# Designing a minibinder against an FtrD-like protein

The target is a membrane iron-sulfur containing, FtrD-like domain-containing protein from Magnetobacterium; the sequence may represent just one domain.

Target sequence: MTFFYVLMAFVFLSCDKADYLLPKQIGGELTFNVETLVDKIPQFYTYRYQDRRINFFVIKVDGKVMSFLDACKSCYSRKLGFEFHDGYFKCRSCKTSYSVHEIEKGISNCLPVKIEGRRQGDTYMISVSTLEGMAYMF

Starting binder, 94 residues: NALALLLGLSKEELLRLLAKMKRYARRRGSSSYYYEAAQAMFKKMEKLVKKYGEEDIELIAILIRQFRRYFGKKYAREFKRAVLAIFREKRRRQ

Co-folded model of the target and the binder:
Amino acid sequence: MTFFYVLMAFVFLSCDKADYLLPKQIGGELTFNVETLVDKIPQFYTYRYQDRRINFFVIKVDGKVMSFLDACKSCYSRKLGFEFHDGYFKCRSCKTSYSVHEIEKGISNCLPVKIEGRRQGDTYMISVSTLEGMAYMF
Amino acid sequence: NALALLLGLSKEELLRLLAKMKRYARRRGSSSYYYEAAQAMFKKMEKLVKKYGEEDIELIAILIRQFRRYFGKKYAREFKRAVLAIFREKRRRQ
Repeated sequence: MTFFYVLMAFVFLSCDKADYLLPKQIGGELTFNVETLVDKIPQFYTYRYQDRRINFFVIKVDGKVMSFLDACKSCYSRKLGFEFHDGYFKCRSCKTSYSVHEIEKGISNCLPVKIEGRRQGDTYMISVSTLEGMAYMF
Repeated sequence: NALALLLGLSKEELLRLLAKMKRYARRRGSSSYYYEAAQAMFKKMEKLVKKYGEEDIELIAILIRQFRRYFGKKYAREFKRAVLAIFREKRRRQ
């Protein structure tokens, strides 16, 4: 019975903001277990910094792990972010759709802004200071 | 089949769950994409439960919430129920 309550407590956490995960932080880095990533399906996260919520996603495409803001250079002031549907990212403000391959290689102010990160084995990491420097876009 | 045994479900229960997910995926557009995504998430869950069991429930919770994001609350509850059945079966065998 005890393990059942522990399991239920963990899976019931934070259901009202439904679609954003909270990142795990170790020291000055946010860490992500690559093993949880399903190819070409983004995981969306929110990071609280001061009075702001920095939204971003982590995605694995053909084995390569990358991370991007849930915002674009031309549209971040509207605070709408991206929708992911049927293998495409759609900027809710610009209405333009991009494949998962286009967000990696495309050149457009309406693409998600890339966050530099690094991978070490099964752990992907984003510097907290790097992410906090992007808070102006939220 | 191997996926059903690992999940602790009867073959009929697994097939029924996959059929529900396939119908849901068809309604959301490209049924091939969502059906394959659902299968990939089940396979990922199977791998994580086998490797970590109950000791790292945080990884399992990530997949459950990811599943909810893309398939809705109803099917995420089915996914979670399958996970709990796997944990109950592991405890029974120990």

The site on the target spans helical E35 and T36, loop stretches around D19 and I41, and a strand and loop running from F84 to G87. All structures and binding outcomes here are computer predictions, not measurements.

Each step makes one or more swaps in the template, the best binder so far, and is compared with it. Swaps always refer to binder residues, and target residues are identified as such.

## Step 1

Q: Binder K44 hydrogen-bonds to the backbone of target E35 and lies against V38. Binder R69 bonds to the backbone of target D19, while F87 has no lasting contact. What does K44F/R69E/F87L do?

A: Predicted affinity is much lower, so the template stays. The variant cannot be placed reliably on the target. Removing two hydrogen-bond donors and bringing an acid toward target D19 are plausible causes, though the swaps cannot be separated.

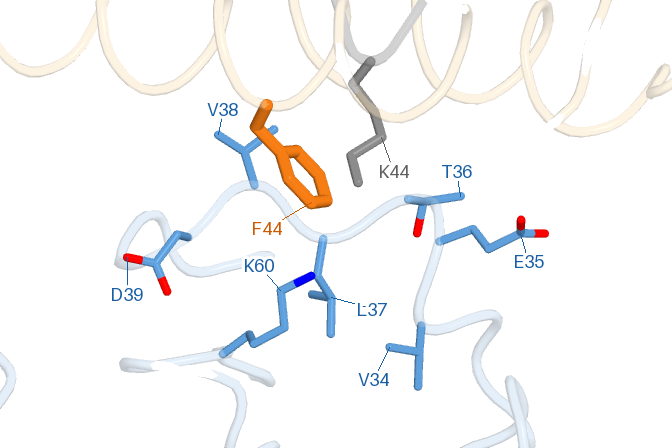
K44F near target E35, V38 and K60, with the variant overlaid on the earlier pose; the old side chain is gray, the new one orange and the target blue. Throughout, dashed lines are the polar contacts of just the one model drawn; the text goes by what most predictions agree on, which may be fewer bonds.

## Step 2

Q: Binder Y52 hydrogen-bonds to target E35, K80 grazes target M8 and F12, and R91 makes no regular contact. How does Y52L/K80R/R91D fare?

A: It is set aside with lower predicted affinity and an uncertain pose. Leucine cannot supply tyrosine's hydrogen bond, which may contribute.

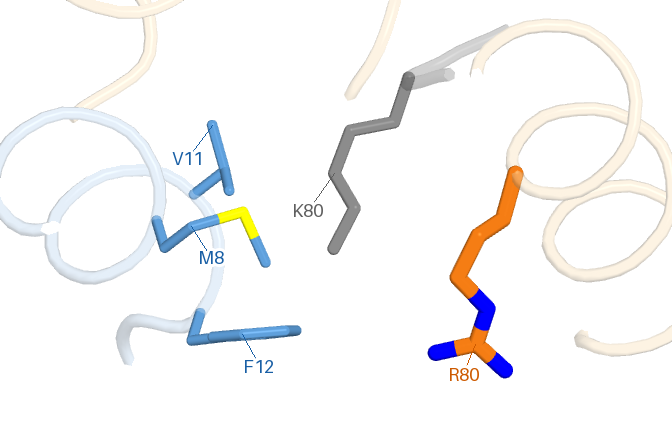
K80R near target M8, V11 and F12, with the variant overlaid on the earlier pose.

## Step 3

Q: Binder I57, in helix 4, has no consistent target contact. What follows from I57E?

A: Predicted affinity is lower, and I57 stays. No dependable pose emerges, and the contacts offer no explanation. A charge in place of a hydrophobic side chain might disturb the binder's own packing.

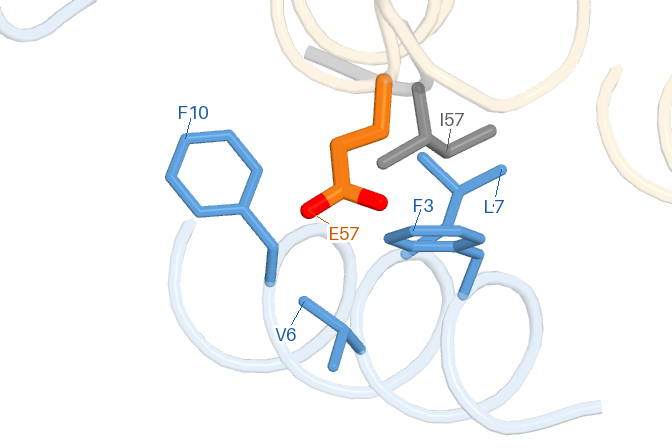
I57E with target F3, V6, L7 and F10.

## Step 4

Q: Binder Y70 rests on target I41, P42 and F84 and hydrogen-bonds to the P42 backbone. What is the effect of Y70W?

A: The swap gives lower predicted affinity and is dropped. The binding arrangement becomes uncertain. Tryptophan is bulkier and lacks the hydroxyl, so it probably fits this spot less well.

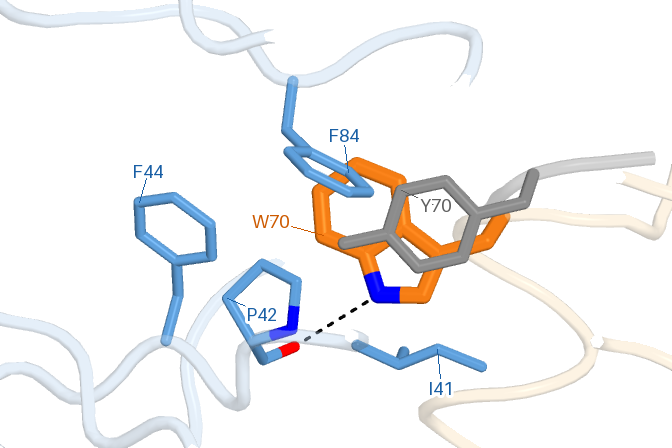
Y70W with target I41, P42, F44 and F84.

## Step 5

Q: Binder Y33 bonds to the backbone of target K40 and lies across F84, D86 and G87. What happens with Y33D?

A: Predicted affinity is lower, leaving the template unchanged. The binder moves, and aspartate holds no lasting contact. It likely lacks the reach and flat surface of tyrosine, and its charge is a poor match for target D86.

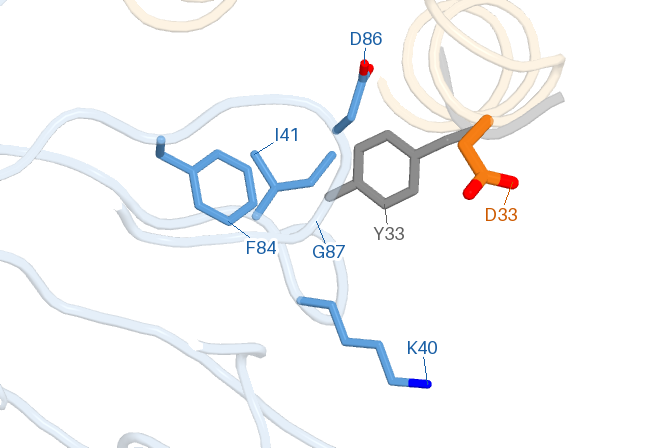
Y33D with target K40, I41, F84, D86 and G87.

## Step 6

Q: Binder R68 touches target C15, while loop residue E78 has no stable contact. What does R68I/E78G bring?

A: Predicted affinity is higher, and this becomes the template. In an altered pose, binder I68 meets target F12, binder L5 meets target M8, and binder R65 forms a salt bridge with target D19. Binder Y33 loses its backbone bond. Hydrophobic packing may help, but so might a more flexible loop at G78, which itself stays off the interface.

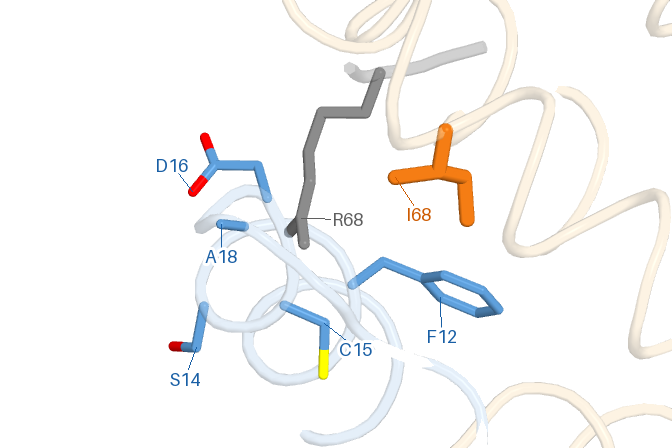
R68I with target F12, S14, C15, D16 and A18.

## Step 7

Q: Binder K51 forms a salt bridge with target E35; Y75 and A82 have no persistent contacts. How does K51R/Y75R/A82F compare?

A: With higher predicted affinity, all three swaps carry forward. Arginine keeps the bridge, and the other two positions remain off the interface. As the pose adjusts, binder Y33 regains its bond to target K40 and touches I41, and binder S31 bonds to target D86, although binder Y34 loses its bond to target H85. Better seating may explain the gain, but no single swap can be credited.

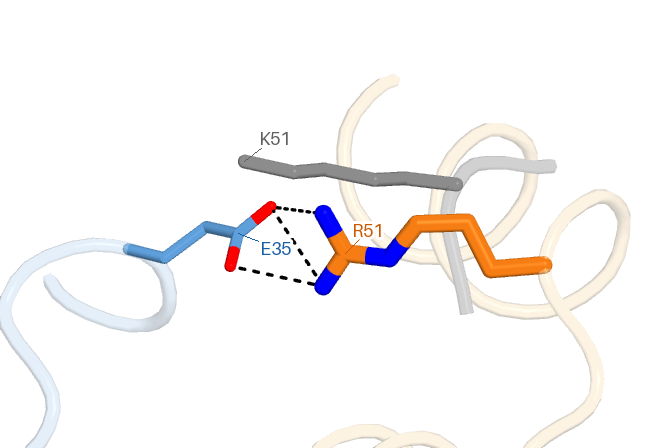
K51R with target E35.

## Step 8

Q: Binder R51 pairs with target E35, and binder R69 bonds to the backbone of target D19 and touches F44. What comes of R51Y/R69F?

A: Predicted affinity is about the same, so the template stands. The pose changes, and binder positions 47 and 51 both lose salt bridges to target E35. The new phenylalanine lies against target D19, Y20 and F44, perhaps offsetting the lost polar contacts.

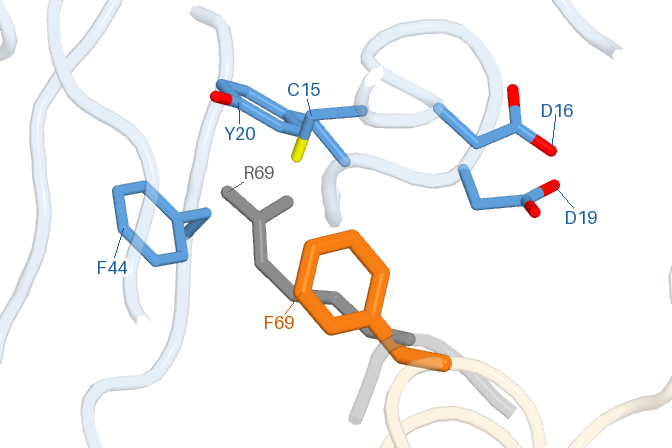
R69F with target D19, Y20 and F44, with the old binder overlaid on the new pose.

## Step 9

Q: Binder I62 now only brushes target L21, T36 and Q43. What does I62T do?

A: There is little change in predicted affinity, and the swap is not kept. Threonine sits against target T36, and binder K44 gains a bond to the backbone of target L37. A similarly branched but more polar side chain seems acceptable here.

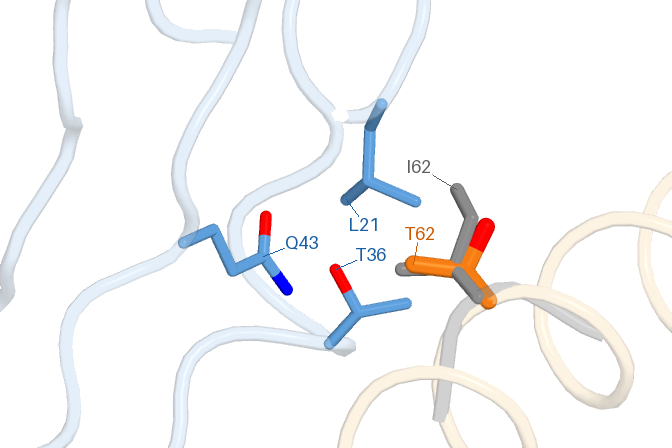
I62T with target L21, T36 and Q43.

## Step 10

Q: Binder L84, in helix 5, has no regular target contact in this template. What is the result of L84V?

A: Predicted affinity holds level, and L84 remains. Valine also stays off the interface, which probably explains the tolerance, even though the binder moves and its R69 reaches target A18.

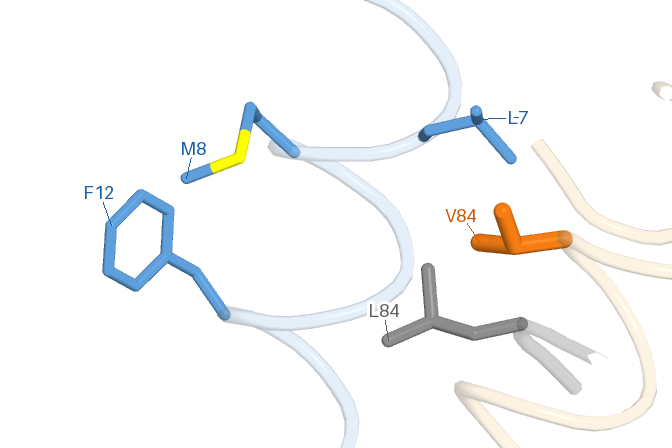
L84V with target L7, M8 and F12.

## Step 11

Q: Binder M41 grazes target V38 and I41, binder Q66 lies against target Q43, and K90 has no lasting contact. How does M41Y/Q66Y/K90Y turn out?

A: Predicted affinity is far lower, and the variant is discarded. Binder Y41 presses on target V38 and I41, while binder Y66 meets target L21 and Q43 and bonds to the F44 backbone. However, the pose moves and binder S31, Y34 and A40 lose contacts. The larger rings may push the binder out of position.

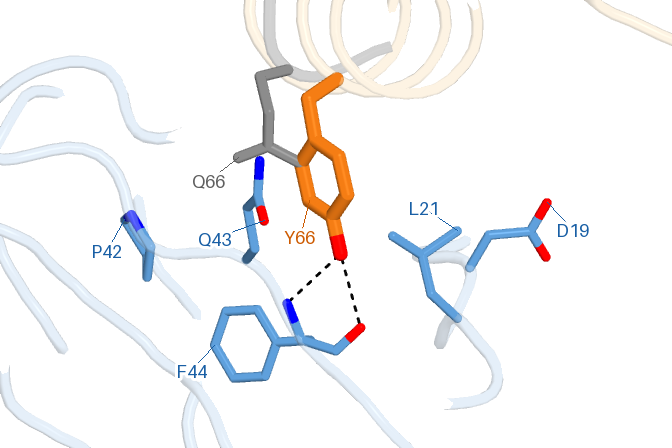
Q66Y with target D19, L21, P42, Q43 and F44.

## Step 12

Q: Binder Y33 spans target K40, I41 and F84 to G87; binder R69 touches target D19 and F44; K80 makes no consistent contact. What follows from Y33H/R69D/K80R?

A: Much lower predicted affinity leaves the template in place. In the changed pose, positions 33 and 69 both disengage, and binder R80 only skims target C15. Histidine may be too small to replace tyrosine, and aspartate may be repelled by target D19.

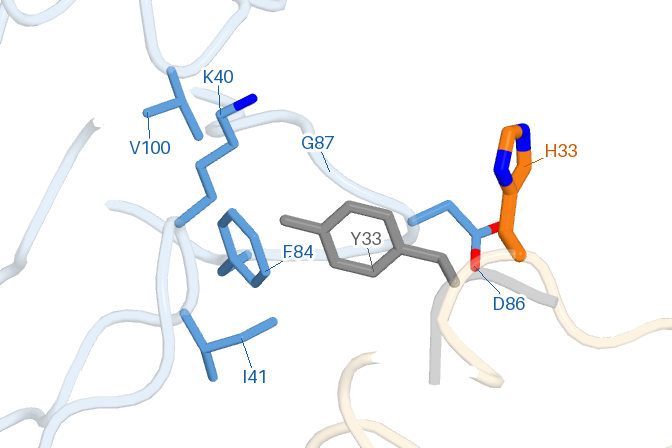
Y33H with target K40, I41, F84, D86 and G87.

## Step 13

Q: Binder S31 hydrogen-bonds to target D86 from a loop. What is the effect of S31A?

A: Predicted affinity is essentially unchanged, and serine stays. Alanine loses the contact, suggesting that this bond adds little, perhaps because water can satisfy the same groups.

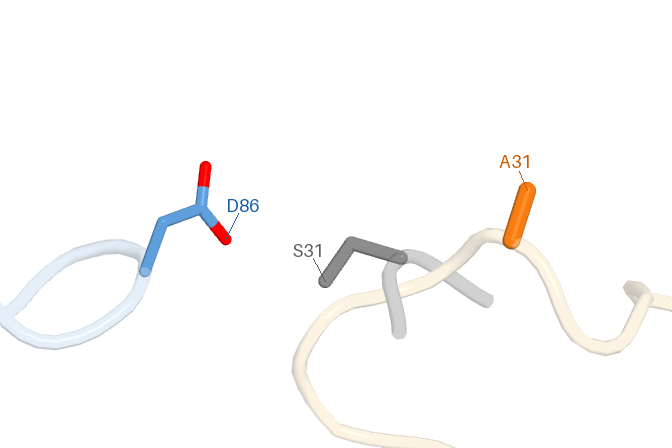
S31A with target D86.

## Step 14

Q: Binder L5 and Q94 have no stable contacts, while Y33 bonds to target K40 and covers the patch around F84. What does L5I/Y33S/Q94G do?

A: Predicted affinity is much lower, so none of the swaps is kept. No reliable pose is found. Losing the ring is the likeliest cause, given step 5, though the other swaps may contribute.

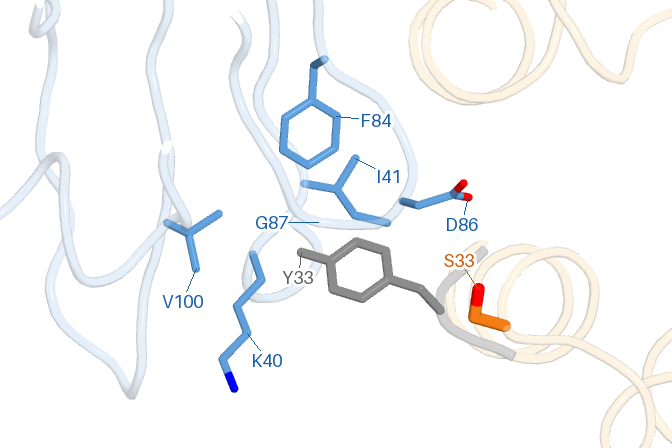
Y33S with target K40, I41, F84, D86 and G87.

## Step 15

Q: Binder L59, in helix 4, rests on target N33 and T36. What happens with L59K?

A: This swap yields higher predicted affinity and enters the template. Lysine keeps both contacts and adds salt bridges to target E35 and D122, while binder K47 gives up its bridge to E35. The long aliphatic stem probably stands in for leucine as the charged tip reaches the acids.

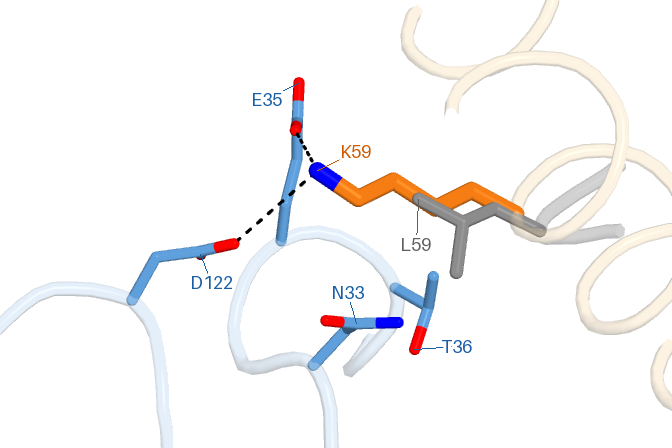
L59K with target N33, E35, T36 and D122.

## Step 16

Q: Binder Y33 still contacts target K40, I41, F84, D86 and G87, and binder I62 touches target T36. How does Y33I/I62N fare?

A: Predicted affinity is far lower, and the template is retained. The variant has no well-defined pose. Isoleucine offers neither a flat ring nor a hydroxyl, a likely problem, but asparagine could share the blame.

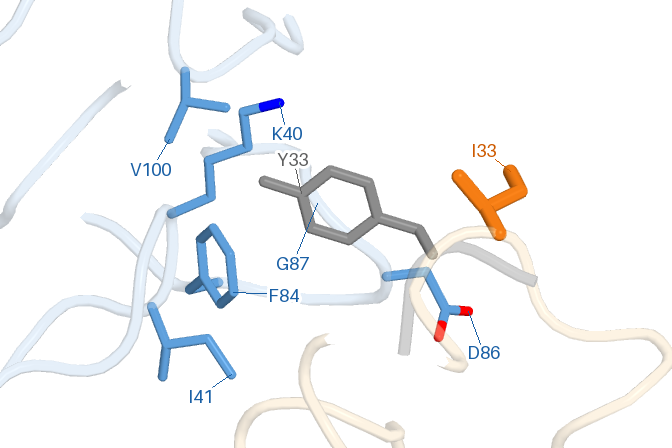
Y33I with target K40, I41, F84, D86 and G87.

## Step 17

Q: Binder L9 has no regular contact, L48 brushes target E35, and binder I62 touches target T36. What comes of L9A/L48F/I62T?

A: The template stays, as predicted affinity is similar. Binder F48 lies against target E35, and threonine keeps the T36 contact. Binder K47 regains its bridge to target E35 while binder K59 loses the one to target D122, so gains and losses may cancel.

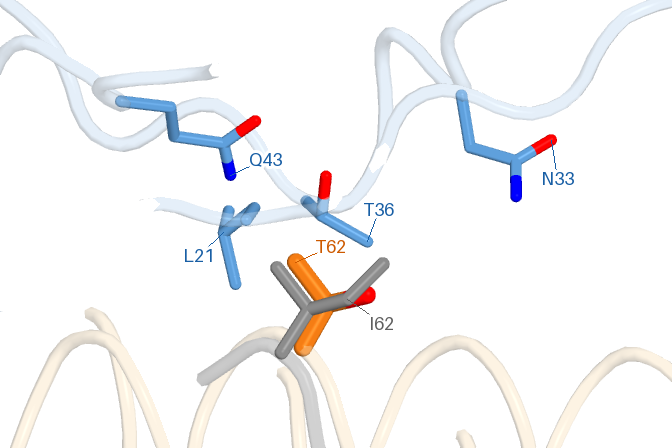
I62T with target L21, N33, T36 and Q43.

## Step 18

Q: Binder Y34 lies on target I41, H85 and D86, bonding to the D86 backbone. Binder I62 touches target T36, and binder R65 bonds to the backbone of target Y20 and touches L21. What does Y34E/I62V/R65P bring?

A: Predicted affinity is much lower, and the swaps are dropped. The binder shifts: glutamate sits near the like charge of target D86, valine meets target L21, and proline loses contact. Repulsion, the missing ring and proline's disruption of helix 4 could each matter.

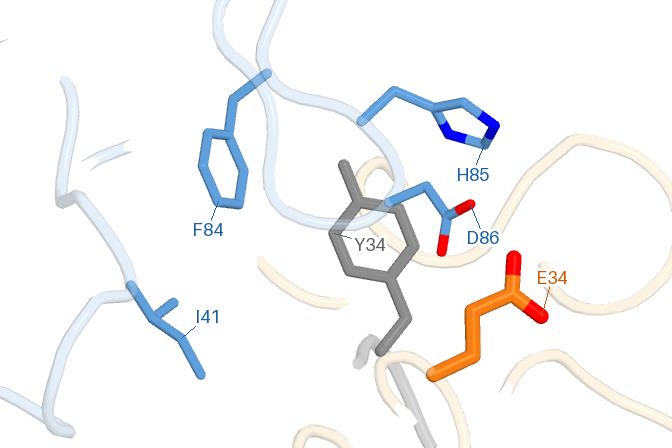
Y34E with target I41, F84, H85 and D86.

## Step 19

Q: Binder K44 bonds to the backbone of target E35, beside V38 and positively charged K60. Binder R65 contacts target Y20 and L21, while R75 has no lasting contact. What is the result of K44E/R65V/R75Y?

A: The variant has far lower predicted affinity and is not adopted. In a displaced pose, glutamate lies against target E35, and valine keeps only the L21 contact. Two backbone bonds disappear, and repulsion from target E35 may outweigh any relief near K60.

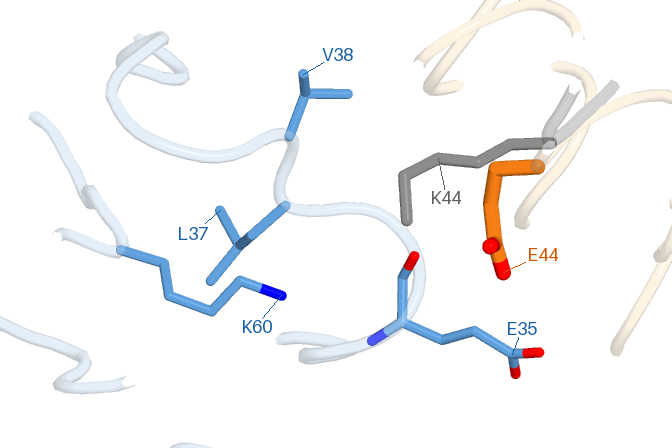
K44E with target E35, L37, V38 and K60.

## The final design

The best design comes from step 15 and carries K51R/L59K/R68I/Y75R/E78G/A82F. Its predicted affinity is far higher than at the start, and its interface is modelled with confidence.

Final sequence: NALALLLGLSKEELLRLLAKMKRYARRRGSSSYYYEAAQAMFKKMEKLVKRYGEEDIEKIAILIRQFIRYFGKKRARGFKRFVLAIFREKRRRQ

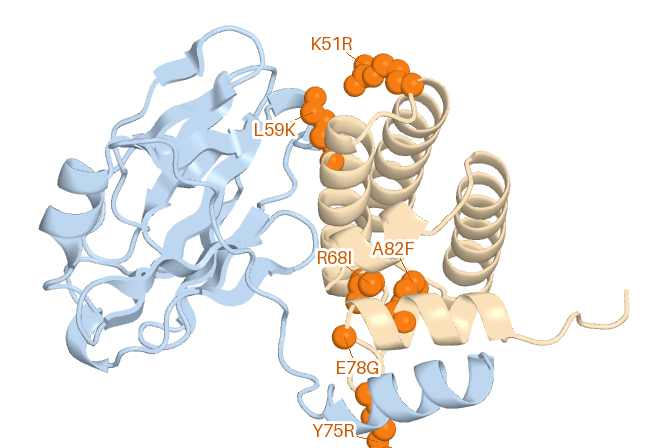
The final complex, with the target pale blue, the binder pale orange and side chains that differ from the start as orange spheres.

## What this target wants

The predictions favor an interface carried by binder helices 3 and 4. Tyrosines at 33, 34 and 70 cover the target surface around I41 and F84 to G87, each combining ring packing with a backbone hydrogen bond. Single swaps support tyrosine at 33 and 70; the evidence at 34 comes from a combined change.

Near target E35, the predictions favor long, positive side chains. Lysine at binder position 59 is the only gain traced to one swap, and binder K44 and R51 also engage this region, though R51 can be lost in at least one combination. Binder R65, Q66 and R69 bond to target backbone at Y20, P42 and D19. Position 69 may also accept phenylalanine, while 62 tolerates threonine, 31 alanine and 84 valine.

The predictions argue against tryptophan at binder position 70 and acids at 33 or 57. Less certainly, since these come from combined swaps, they disfavor acids at 34, 44 and 69, proline at 65, and added bulk at 41 and 66 together.